Interviewer: Which surface of the target does this antibody cover?

Designer: The target is an anti-sigma factor antagonist from Mycobacteriales, and the antibody Fv covers a largely helical patch bordered by loops carrying acidic residues. All the structures and binding outcomes here are computed predictions, with nothing measured.

Interviewer: The target sequence is: MDLLAVEHEVRQDTVVVRAKGDVDSSTVEQLVVHLAAAMQLAATHPARLVVIDLQPVTFFGSAGLNAVLECHEQGMAAGTSVRLVADHGQLLAPIQVTELDRIFEIYPTLAGALRPGKPGEHDLEDVERPR

The starting antibody is: VH: EVQLVQSGAEVKKPGESLKISCKGSGYTFDDGDIGWVRQMPGKGLEWMGIIFLFISRTRYSPSFQGQVTISADKSITTAYLQWSSLKASDTAMYYCARFDFRYGLGALDLWGQGTLVTVSS VL: DIVMTQTPLSSPVTLGQPASISCRSSQSVQDNQGNNALSWLQQRPGQPPRLLIYEASNRFSGVPDRFSGSGAGTDFTLKISRVEAEDVGVYYCMQTLQFPPTFGGGTKVEIK

Computed backbone of the complex, before any changes:
């Protein structure tokens, strides 16, 4: 059974990766493969932007954090920006408790992540975060 | 069976070092994080800190920052709690527990049996 | 840090009678979607704690249905509908909304 489904596509010069289901050590390879493909594809587009849409994710643990962190680090090295779409506690809590929210650009909606601008101007400041 | 097994009780003198262990088995160790909880004799539970296993990152409660070191060796599915110089006030029961985000916004769903540390002159 | 205050400190109960334990937080432990980051732990004499309730009201696997949790925001309650001898121990609430997680001071349930 597939506990995780991942796809990617190009939208407006941005590569969007969308994950649905549970991201854990047994499923994360599917996400890693699509992130690697998205990074390569983003290098061929002027925006140099990968958006990782995690809204359909039902569980997001340490393996998922590592995959996204590695993607972000590859992006910094390649001049490609990485943005996350994360809108609920099961996504945000692991990011915040590890303090990776200080590294990641996090947006509450896909529409916000696709727009030019800083995360704070797209209602990131309206998202309640534990300290 | 899914379990956390801690190292045995310790009797130490002030100033000595100590490293106690917490071994996970029966589950994929990297899927959960390991927190450490102190219980002083006759007292309640106190959160000490946590290690996020696959990134080897630790966070400590402010009152324990600089007082202990939390670490792990993923190759043997083991987390550690360590003191460089024990004090009599470190006498307590120490638990490791798995912090798992599958349960709400995180819960301690699996506990070790505890390690009693006695520090006396 | 979010302070968790439990009452009562001690709850002597006749076997077969209900027990009720209160937990109050110094600020809301509810996230932006209404989820309560609150759990209840049981520590029987001489044993490690174990998880009873997560997200305020969900029973953990293997926990008898005589245990129930309720509440939201800052006010939470654990109820034992009919106390059995094996329910003797100390009960703790715990919040995980903000780091560091913090525990209530504990409520001792004992048979009178």
């Amino acid at each position: 059974m597939d506990l995780l489904a991942v796809e990617h596509e190009v939208r407006q010069d941005t590569v969007v990766v969308r994950a649905k289901g549970d991201v854990d050590s047994s499923t994360v390879e599917q996400l890693v493969v699509h992130l690697a493909a998205a990074m390569q594809l983003a290098a061929t587009h002027p925006a140099r932007l990968v958006v990782i849409d995690l809204q359909p994710v039902t569980f997001f643990g340490s393996a998922g954090l590592n995959a996204v962190l590695e993607c972000h680090e590859q992006g910094m090295a390649a001049g490609t920006s990485v943005r996350l779409v994360a809108d609920h506690g099961q996504l945000l809590a692991p990011i915040q408790v590890t303090e990776l929210d200080r590294i990641f650009e996090i947006y509450p909606t896909l529409a916000g992540a696709l727009r030019p601008g800083k995360p704070g101007e797209h209602d990131l400041e309206d998202v309640e975060r534990p300290r | 069976e899914v379990q956390l097994v801690q190292s045995g009780a310790e009797v130490k003198k002030p100033g000595e070092s100590l490293k106690i262990s917490c071994k996970g088995s029966g589950y994929t160790f990297d899927d959960g994080d390991i927190g450490w909880v102190r219980q002083m004799p006759g007292k309640g539970l106190e959160w000490m800190g946590i290690i996020f296993l696959f990134i080897s990152r630790t966070r400590y409660s402010p009152s324990f920052q600089g007082q202990v070191t939390i670490s792990a060796d993923k190759s043997i599915t083991t987390a550690y709690l360590q003191w460089s110089s024990l004090k009599a006030s470190d006498t307590a029961m120490y638990y490791c527990a798995r912090f798992d985000f599958r349960y709400g916004l995180g819960a301690l769903d699996l506990w070790g049996q505890g390690t009693l540390v006695t520090v006396s002159s | 840090d979010i302070v968790m205050t439990q009452t009562p400190l001690s709850s002597p109960v006749t076997l077969g009678q209900p027990a009720s334990i209160s937990c109050r937080s110094s600020q809301s432990v509810q996230d932006n979607q209404g989820n309560n980051a609150l759990s209840w732990l049981q520590q029987r004499p001489g044993q490690p704690p174990r998880l009873l309730i997560y997200e305020a009201s969900n029973r953990f696997s293997g926990v008898p249905d005589r245990f129930s949790g309720s509440g939201a925001g800052t006010d939470f309650t654990l109820k034992i509908s009919r106390v059995e001898a094996e329910d003797v121990g100390v009960y703790y609430c715990m919040q995980t909304l903000q780091f560091p997680p913090t525990f209530g001071g504990g409520t001792k349930v004992e048979i009178k």

Numbering each chain sequentially, what touches what?

Designer: Heavy-chain F52, F54 and F101 lie against the target's helices. Heavy-chain R59 and R102 form salt bridges with target E99 and D24, respectively. The light chain meets target H88 and P130.

Interviewer: True or false: the mutant with heavy-chain G104→Y + light-chain F99→Y binds less tightly than the start.

Designer: True, it is predicted to bind less tightly. Heavy-chain Y104 rests on target G89 and Q90, where glycine only grazes Q90, and light-chain Y99 settles against target V97. However, heavy-chain R57 loses its hydrogen bond to the target T98 backbone, and heavy-chain F54 shifts off target L65. The added bulk may disturb the fit elsewhere.

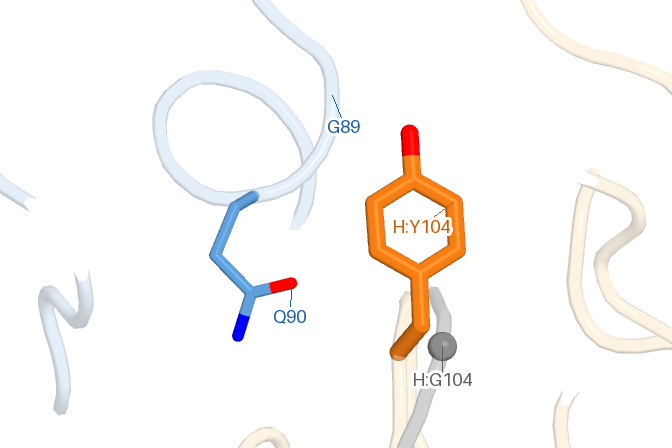
Heavy-chain G104→Y beside target G89 and Q90, with the old side chain gray, the new one orange and target residues blue. The close-ups each come from a single predicted structure, whose polar contacts are dashed; the text counts only contacts that most of the models share.

Interviewer: I only have budget for mutants that improve binding. Does heavy-chain F52→L + light-chain N32→Y qualify?

Designer: It doesn't; predicted binding falls sharply. Originally, F52 lies against target V97 and T98, while N32 skims target D87 and V127. The mutant cannot be placed reliably on the target, and this pair alone cannot tell us which mutation is responsible.

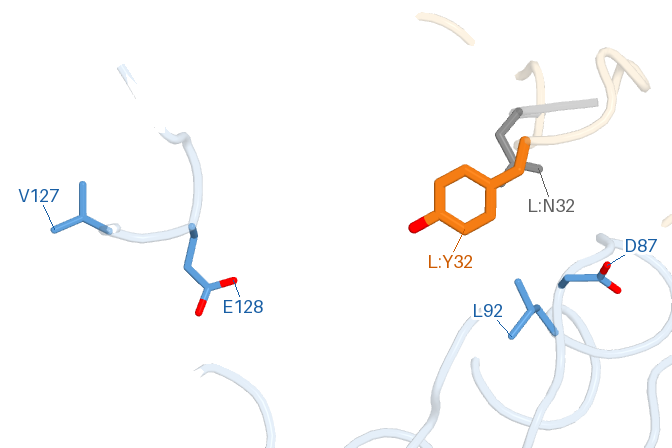
Light-chain N32→Y with target D87, L92, V127 and E128.

Interviewer: Does heavy-chain F52→L alone improve binding?

Designer: No, it makes predicted binding far worse, again without a dependable pose. Leucine is still hydrophobic, so target V97 and T98 seem to need the size or flat face of this CDR-H2 ring.

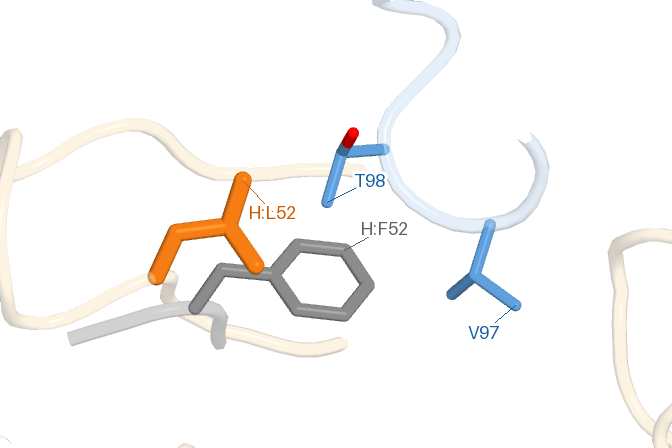
Heavy-chain F52→L with target V97 and T98.

Interviewer: Is heavy-chain R102→I harmful or helpful to the complex?

Designer: Very harmful, by prediction. This CDR-H3 arginine pairs with target D24 and leans on target F59. The mutant's contacts are uncertain, but isoleucine lacks both the charge and the reach, which plausibly explains the loss.

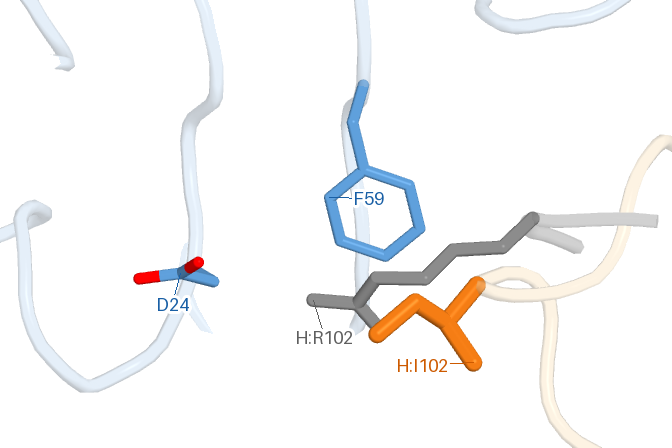
Heavy-chain R102→I with target D24 and F59.

Interviewer: Would swapping the best design so far for heavy-chain R59→Y + G104→Q improve our hit?

Designer: No, it is a large predicted setback. R59 forms a salt bridge with target E99 and a hydrogen bond to the target V97 backbone, whereas G104 hardly meets the target. Losing that positive charge is a likely cause, but there are two mutations and no trustworthy pose.

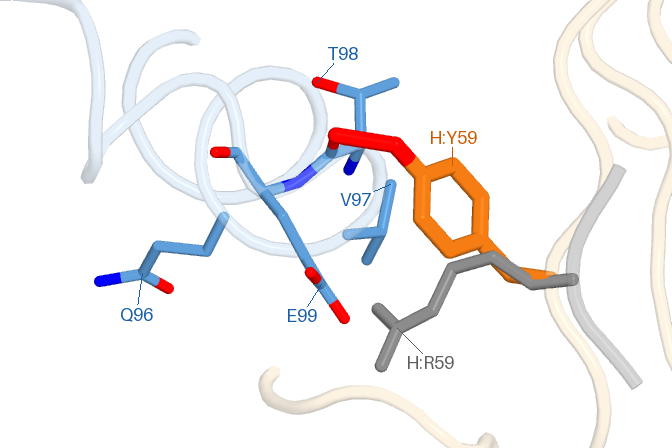
Heavy-chain R59→Y with target Q96, V97, T98 and E99.

Interviewer: True or false: heavy-chain R102→L + L105→P binds less tightly than the best design so far.

Designer: True, it is expected to bind far less tightly. Leucine cannot keep the salt bridge to target D24, and proline replaces a side chain resting on target G89 while possibly reshaping CDR-H3. With no clear placement for the mutant, those explanations remain inferences.

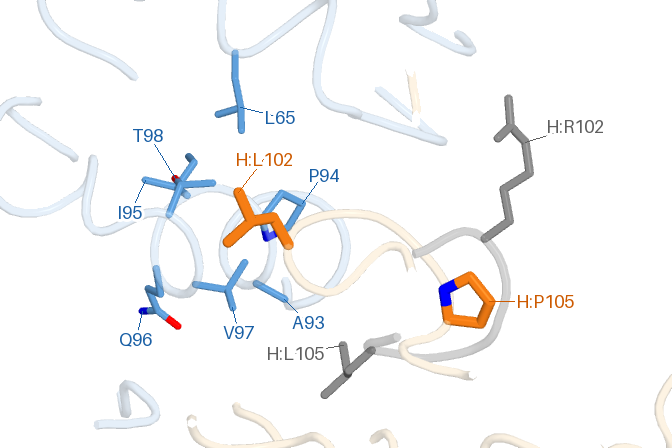
Heavy-chain R102→L + L105→P laid onto the earlier design's pose, with target L65 and A93 through T98.

Interviewer: On a budget reserved for better binders, does heavy-chain D33→P qualify?

Designer: It doesn't; computed binding goes down. Neither residue at this CDR-H1 position holds a steady target contact, and heavy-chain R57 even gains packing against target T98. The contacts don't explain the decline.

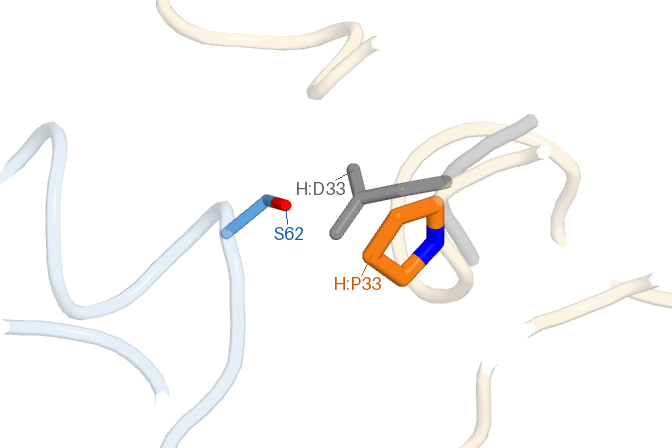
Heavy-chain D33→P with target S62.

Interviewer: Does light-chain L97→K improve binding?

Designer: No, it is predicted to be roughly neutral. The CDR-L3 leucine only brushes target P130, and lysine finds no lasting partner, so there is probably little to lose here. The starting antibody remains the best design so far.

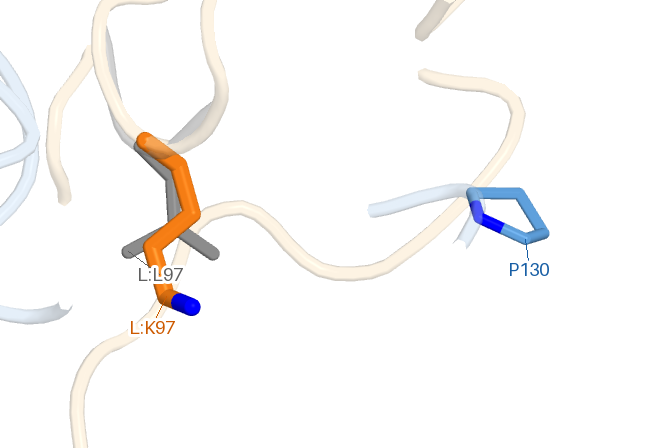
Light-chain L97→K with target P130.

Interviewer: Is light-chain L97→I + F99→Q harmful or helpful?

Designer: Strongly harmful in the prediction, which gives no reliable pose. The original contacts are faint: L97 with target P130, and F99 with target V97 and R131. Since position 97 tolerates lysine, I suspect the loss of the F99 ring, which might support the antibody's own loops, but that mutation isn't isolated.

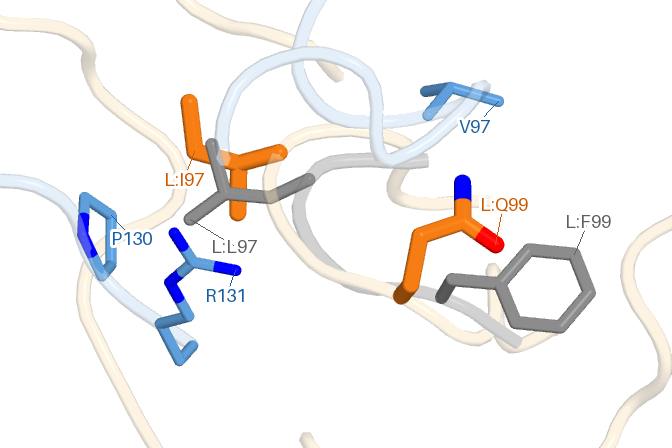
Light-chain L97→I + F99→Q with target V97, P130 and R131.

Interviewer: Would switching to heavy-chain R59→W improve our hit?

Designer: No, a major setback is predicted, and the mutant's position on the target is unresolved. Tryptophan, like tyrosine earlier, offers a ring but no positive charge for target E99. This single mutation suggests that bulk cannot replace arginine's polar contacts.

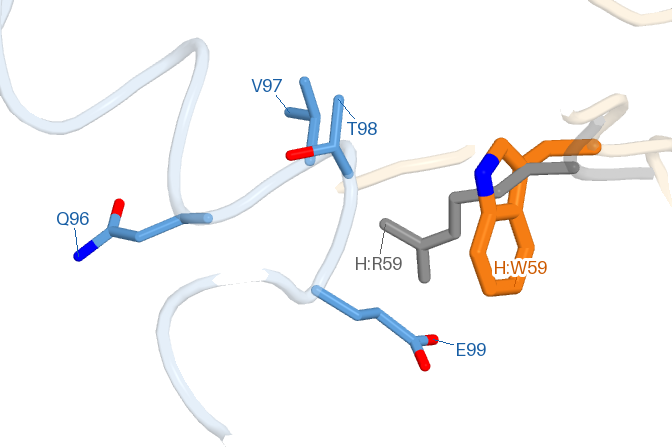
Heavy-chain R59→W with target Q96, V97, T98 and E99.

Interviewer: True or false: heavy-chain D31→S + F54→W binds less tightly than the best design so far.

Designer: False; modelled binding is roughly equal. W54 keeps the packing against target S62, L65 and N66 and also reaches target L100. Serine gives up D31's hydrogen bond to target S25 and only grazes S62. The effects may cancel or both be small, and neither mutation is kept.

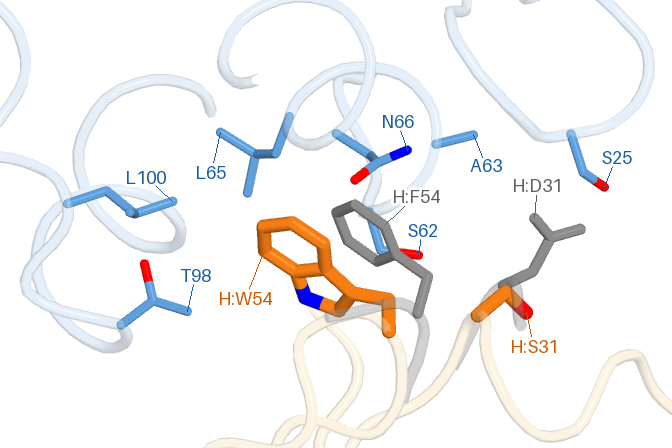
Heavy-chain D31→S + F54→W with target residues including S25, S62, L65, N66 and L100.

Interviewer: I can only pay for improved binding. Does heavy-chain D100→T qualify?

Designer: It qualifies; predicted binding goes up. The aspartate has no steady target contact, and threonine just brushes target F59, so direct contacts explain little. Removing a negative charge near heavy-chain R102 may help CDR-H3 approach the acidic target D22 and D24. This mutant becomes the best design so far.

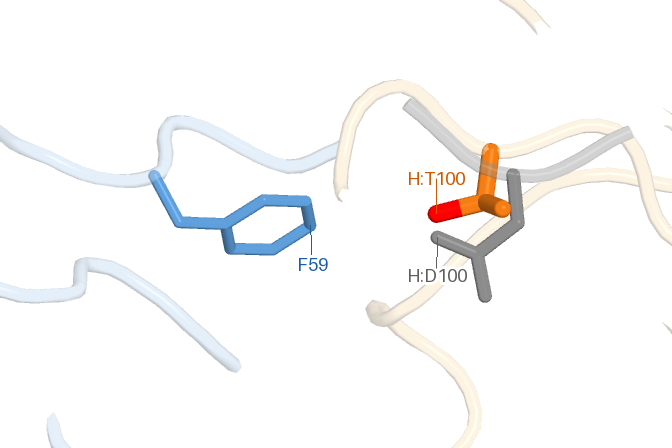
Heavy-chain D100→T with target F59.

Interviewer: Does adding heavy-chain G32→D improve binding?

Designer: No, the computed effect is roughly neutral. Glycine has no stable contact, while aspartate lightly touches target S62, to which the heavy-chain D31 backbone gains a hydrogen bond. Perhaps offsetting that, heavy-chain R102 loses a salt bridge with target D22, and light-chain Q33 loses a hydrogen bond to the target G89 backbone. G32 stays.

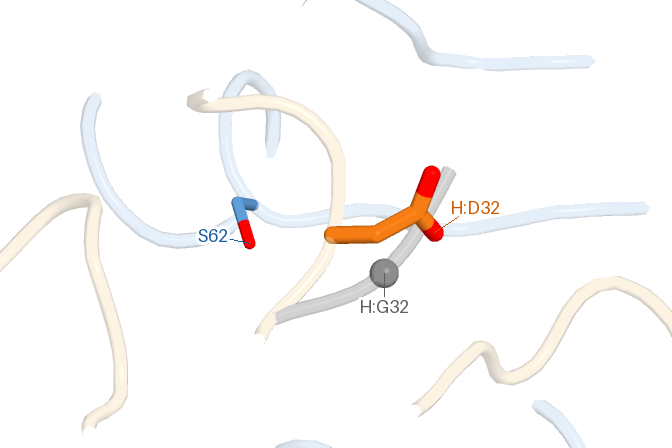
Heavy-chain G32→D with target S62.

Interviewer: Is heavy-chain L53→P + light-chain Q33→T harmful or helpful?

Designer: Helpful, according to the prediction, and both are carried forward. Neither leucine nor proline at position 53 steadily contacts the target. Threonine trades glutamine's packing on target H88 and bond to the G89 backbone for glancing contact with D87 and H88. Meanwhile, heavy-chain I55 gains packing against target L65. Proline may set CDR-H2 in a useful shape, but the credit belongs to the pair.

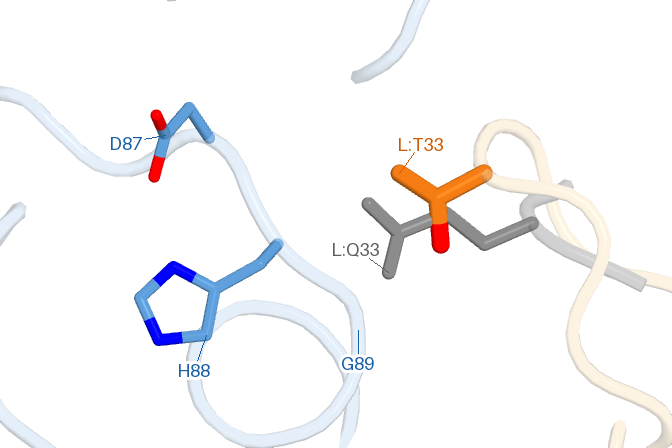
Light-chain Q33→T with target D87, H88 and G89.

Interviewer: Would swapping the best design so far for its heavy-chain R102→W + L105→Y mutant improve our hit?

Designer: No, it is a severe predicted setback. Y105 extends leucine's contact with target G89 to Q90 and A93 and hydrogen-bonds to the Q90 backbone. W102 lies against target D22, D24 and F59, but arginine's salt bridges are gone. Together with the isoleucine and leucine mutants, this suggests that extra packing cannot make up for the charge at position 102.

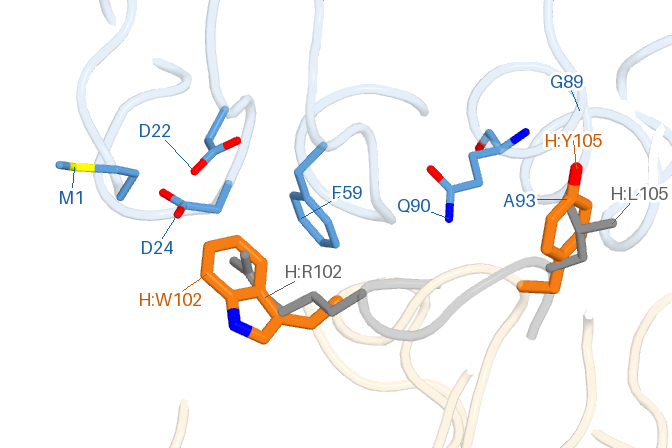
Heavy-chain R102→W + L105→Y with target residues including D22, D24, F59, G89, Q90 and A93.

Interviewer: True or false: heavy-chain D33→G + F101→W binds less tightly than the best design so far.

Designer: False; it is predicted to bind more tightly, and both mutations are kept. F101 covers target A93, P94 and V97. Tryptophan keeps the latter two, adds target G61 and T98, and bonds through its backbone to target Q90. Glycine removes a hydrogen bond that D33 by now makes to target S62, but the backbones of heavy-chain D30 and G32 bond to that serine instead. Glycine may also make room for the larger ring, though their effects cannot be separated.

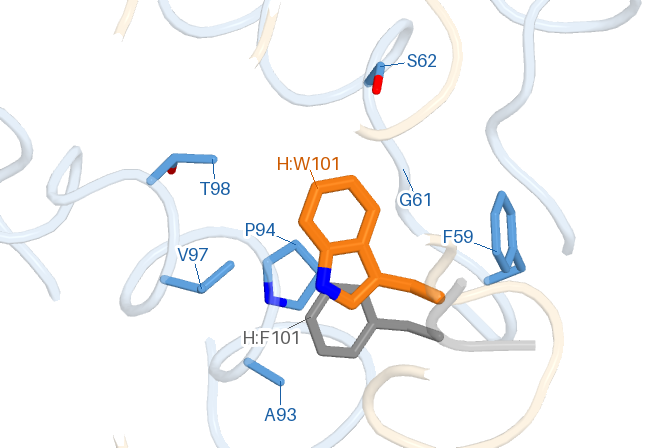
Heavy-chain F101→W with target residues including G61, A93, P94, V97 and T98.

Interviewer: Which design is best overall?

Designer: The one carrying heavy-chain D33→G + L53→P + D100→T + F101→W and light-chain Q33→T. It is predicted to bind far better than the start, and its interface is modelled with confidence.

Its sequence is: VH: EVQLVQSGAEVKKPGESLKISCKGSGYTFDDGGIGWVRQMPGKGLEWMGIIFPFISRTRYSPSFQGQVTISADKSITTAYLQWSSLKASDTAMYYCARFTWRYGLGALDLWGQGTLVTVSS VL: DIVMTQTPLSSPVTLGQPASISCRSSQSVQDNTGNNALSWLQQRPGQPPRLLIYEASNRFSGVPDRFSGSGAGTDFTLKISRVEAEDVGVYYCMQTLQFPPTFGGGTKVEIK

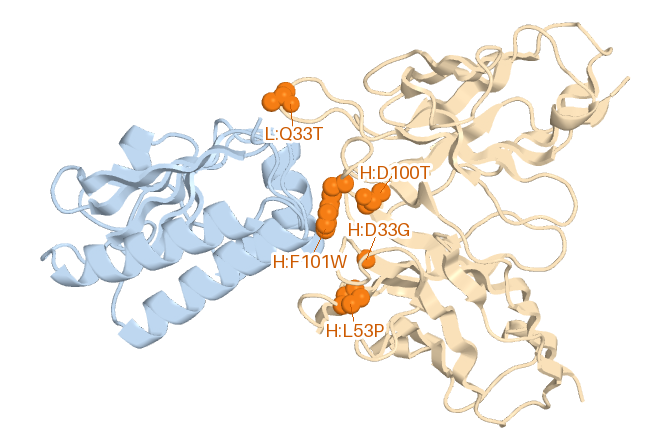
The whole final complex, with the target pale blue, the antibody pale orange and side chains that differ from the start as orange spheres.

Interviewer: What does this target want from a binder?

Designer: The predictions favor aromatic rings on the helices and arginines at the acidic loops. Heavy-chain F52 and W101 cover target V97 and T98, while heavy-chain F54 covers target S62 and L65. Heavy-chain R59 pairs with target E99, and heavy-chain R102 with target D22 and D24. Hydrogen bonds from the CDR-H1 backbone to target S62, and from heavy-chain R57 to the target T98 backbone, border this core.

Around it, they favor uncharged threonine at heavy-chain 100, heavy-chain G33 together with W101, and heavy-chain P53 together with light-chain T33. They argue against replacing heavy-chain R59 or R102 with uncharged residues, shrinking heavy-chain F52 to leucine, or putting proline at heavy-chain 33. Changes at heavy-chain G104 and L105 and light-chain F99 also look risky, though that evidence comes only from paired mutations. Added packing appears useful only while the salt bridges and aromatic core are preserved.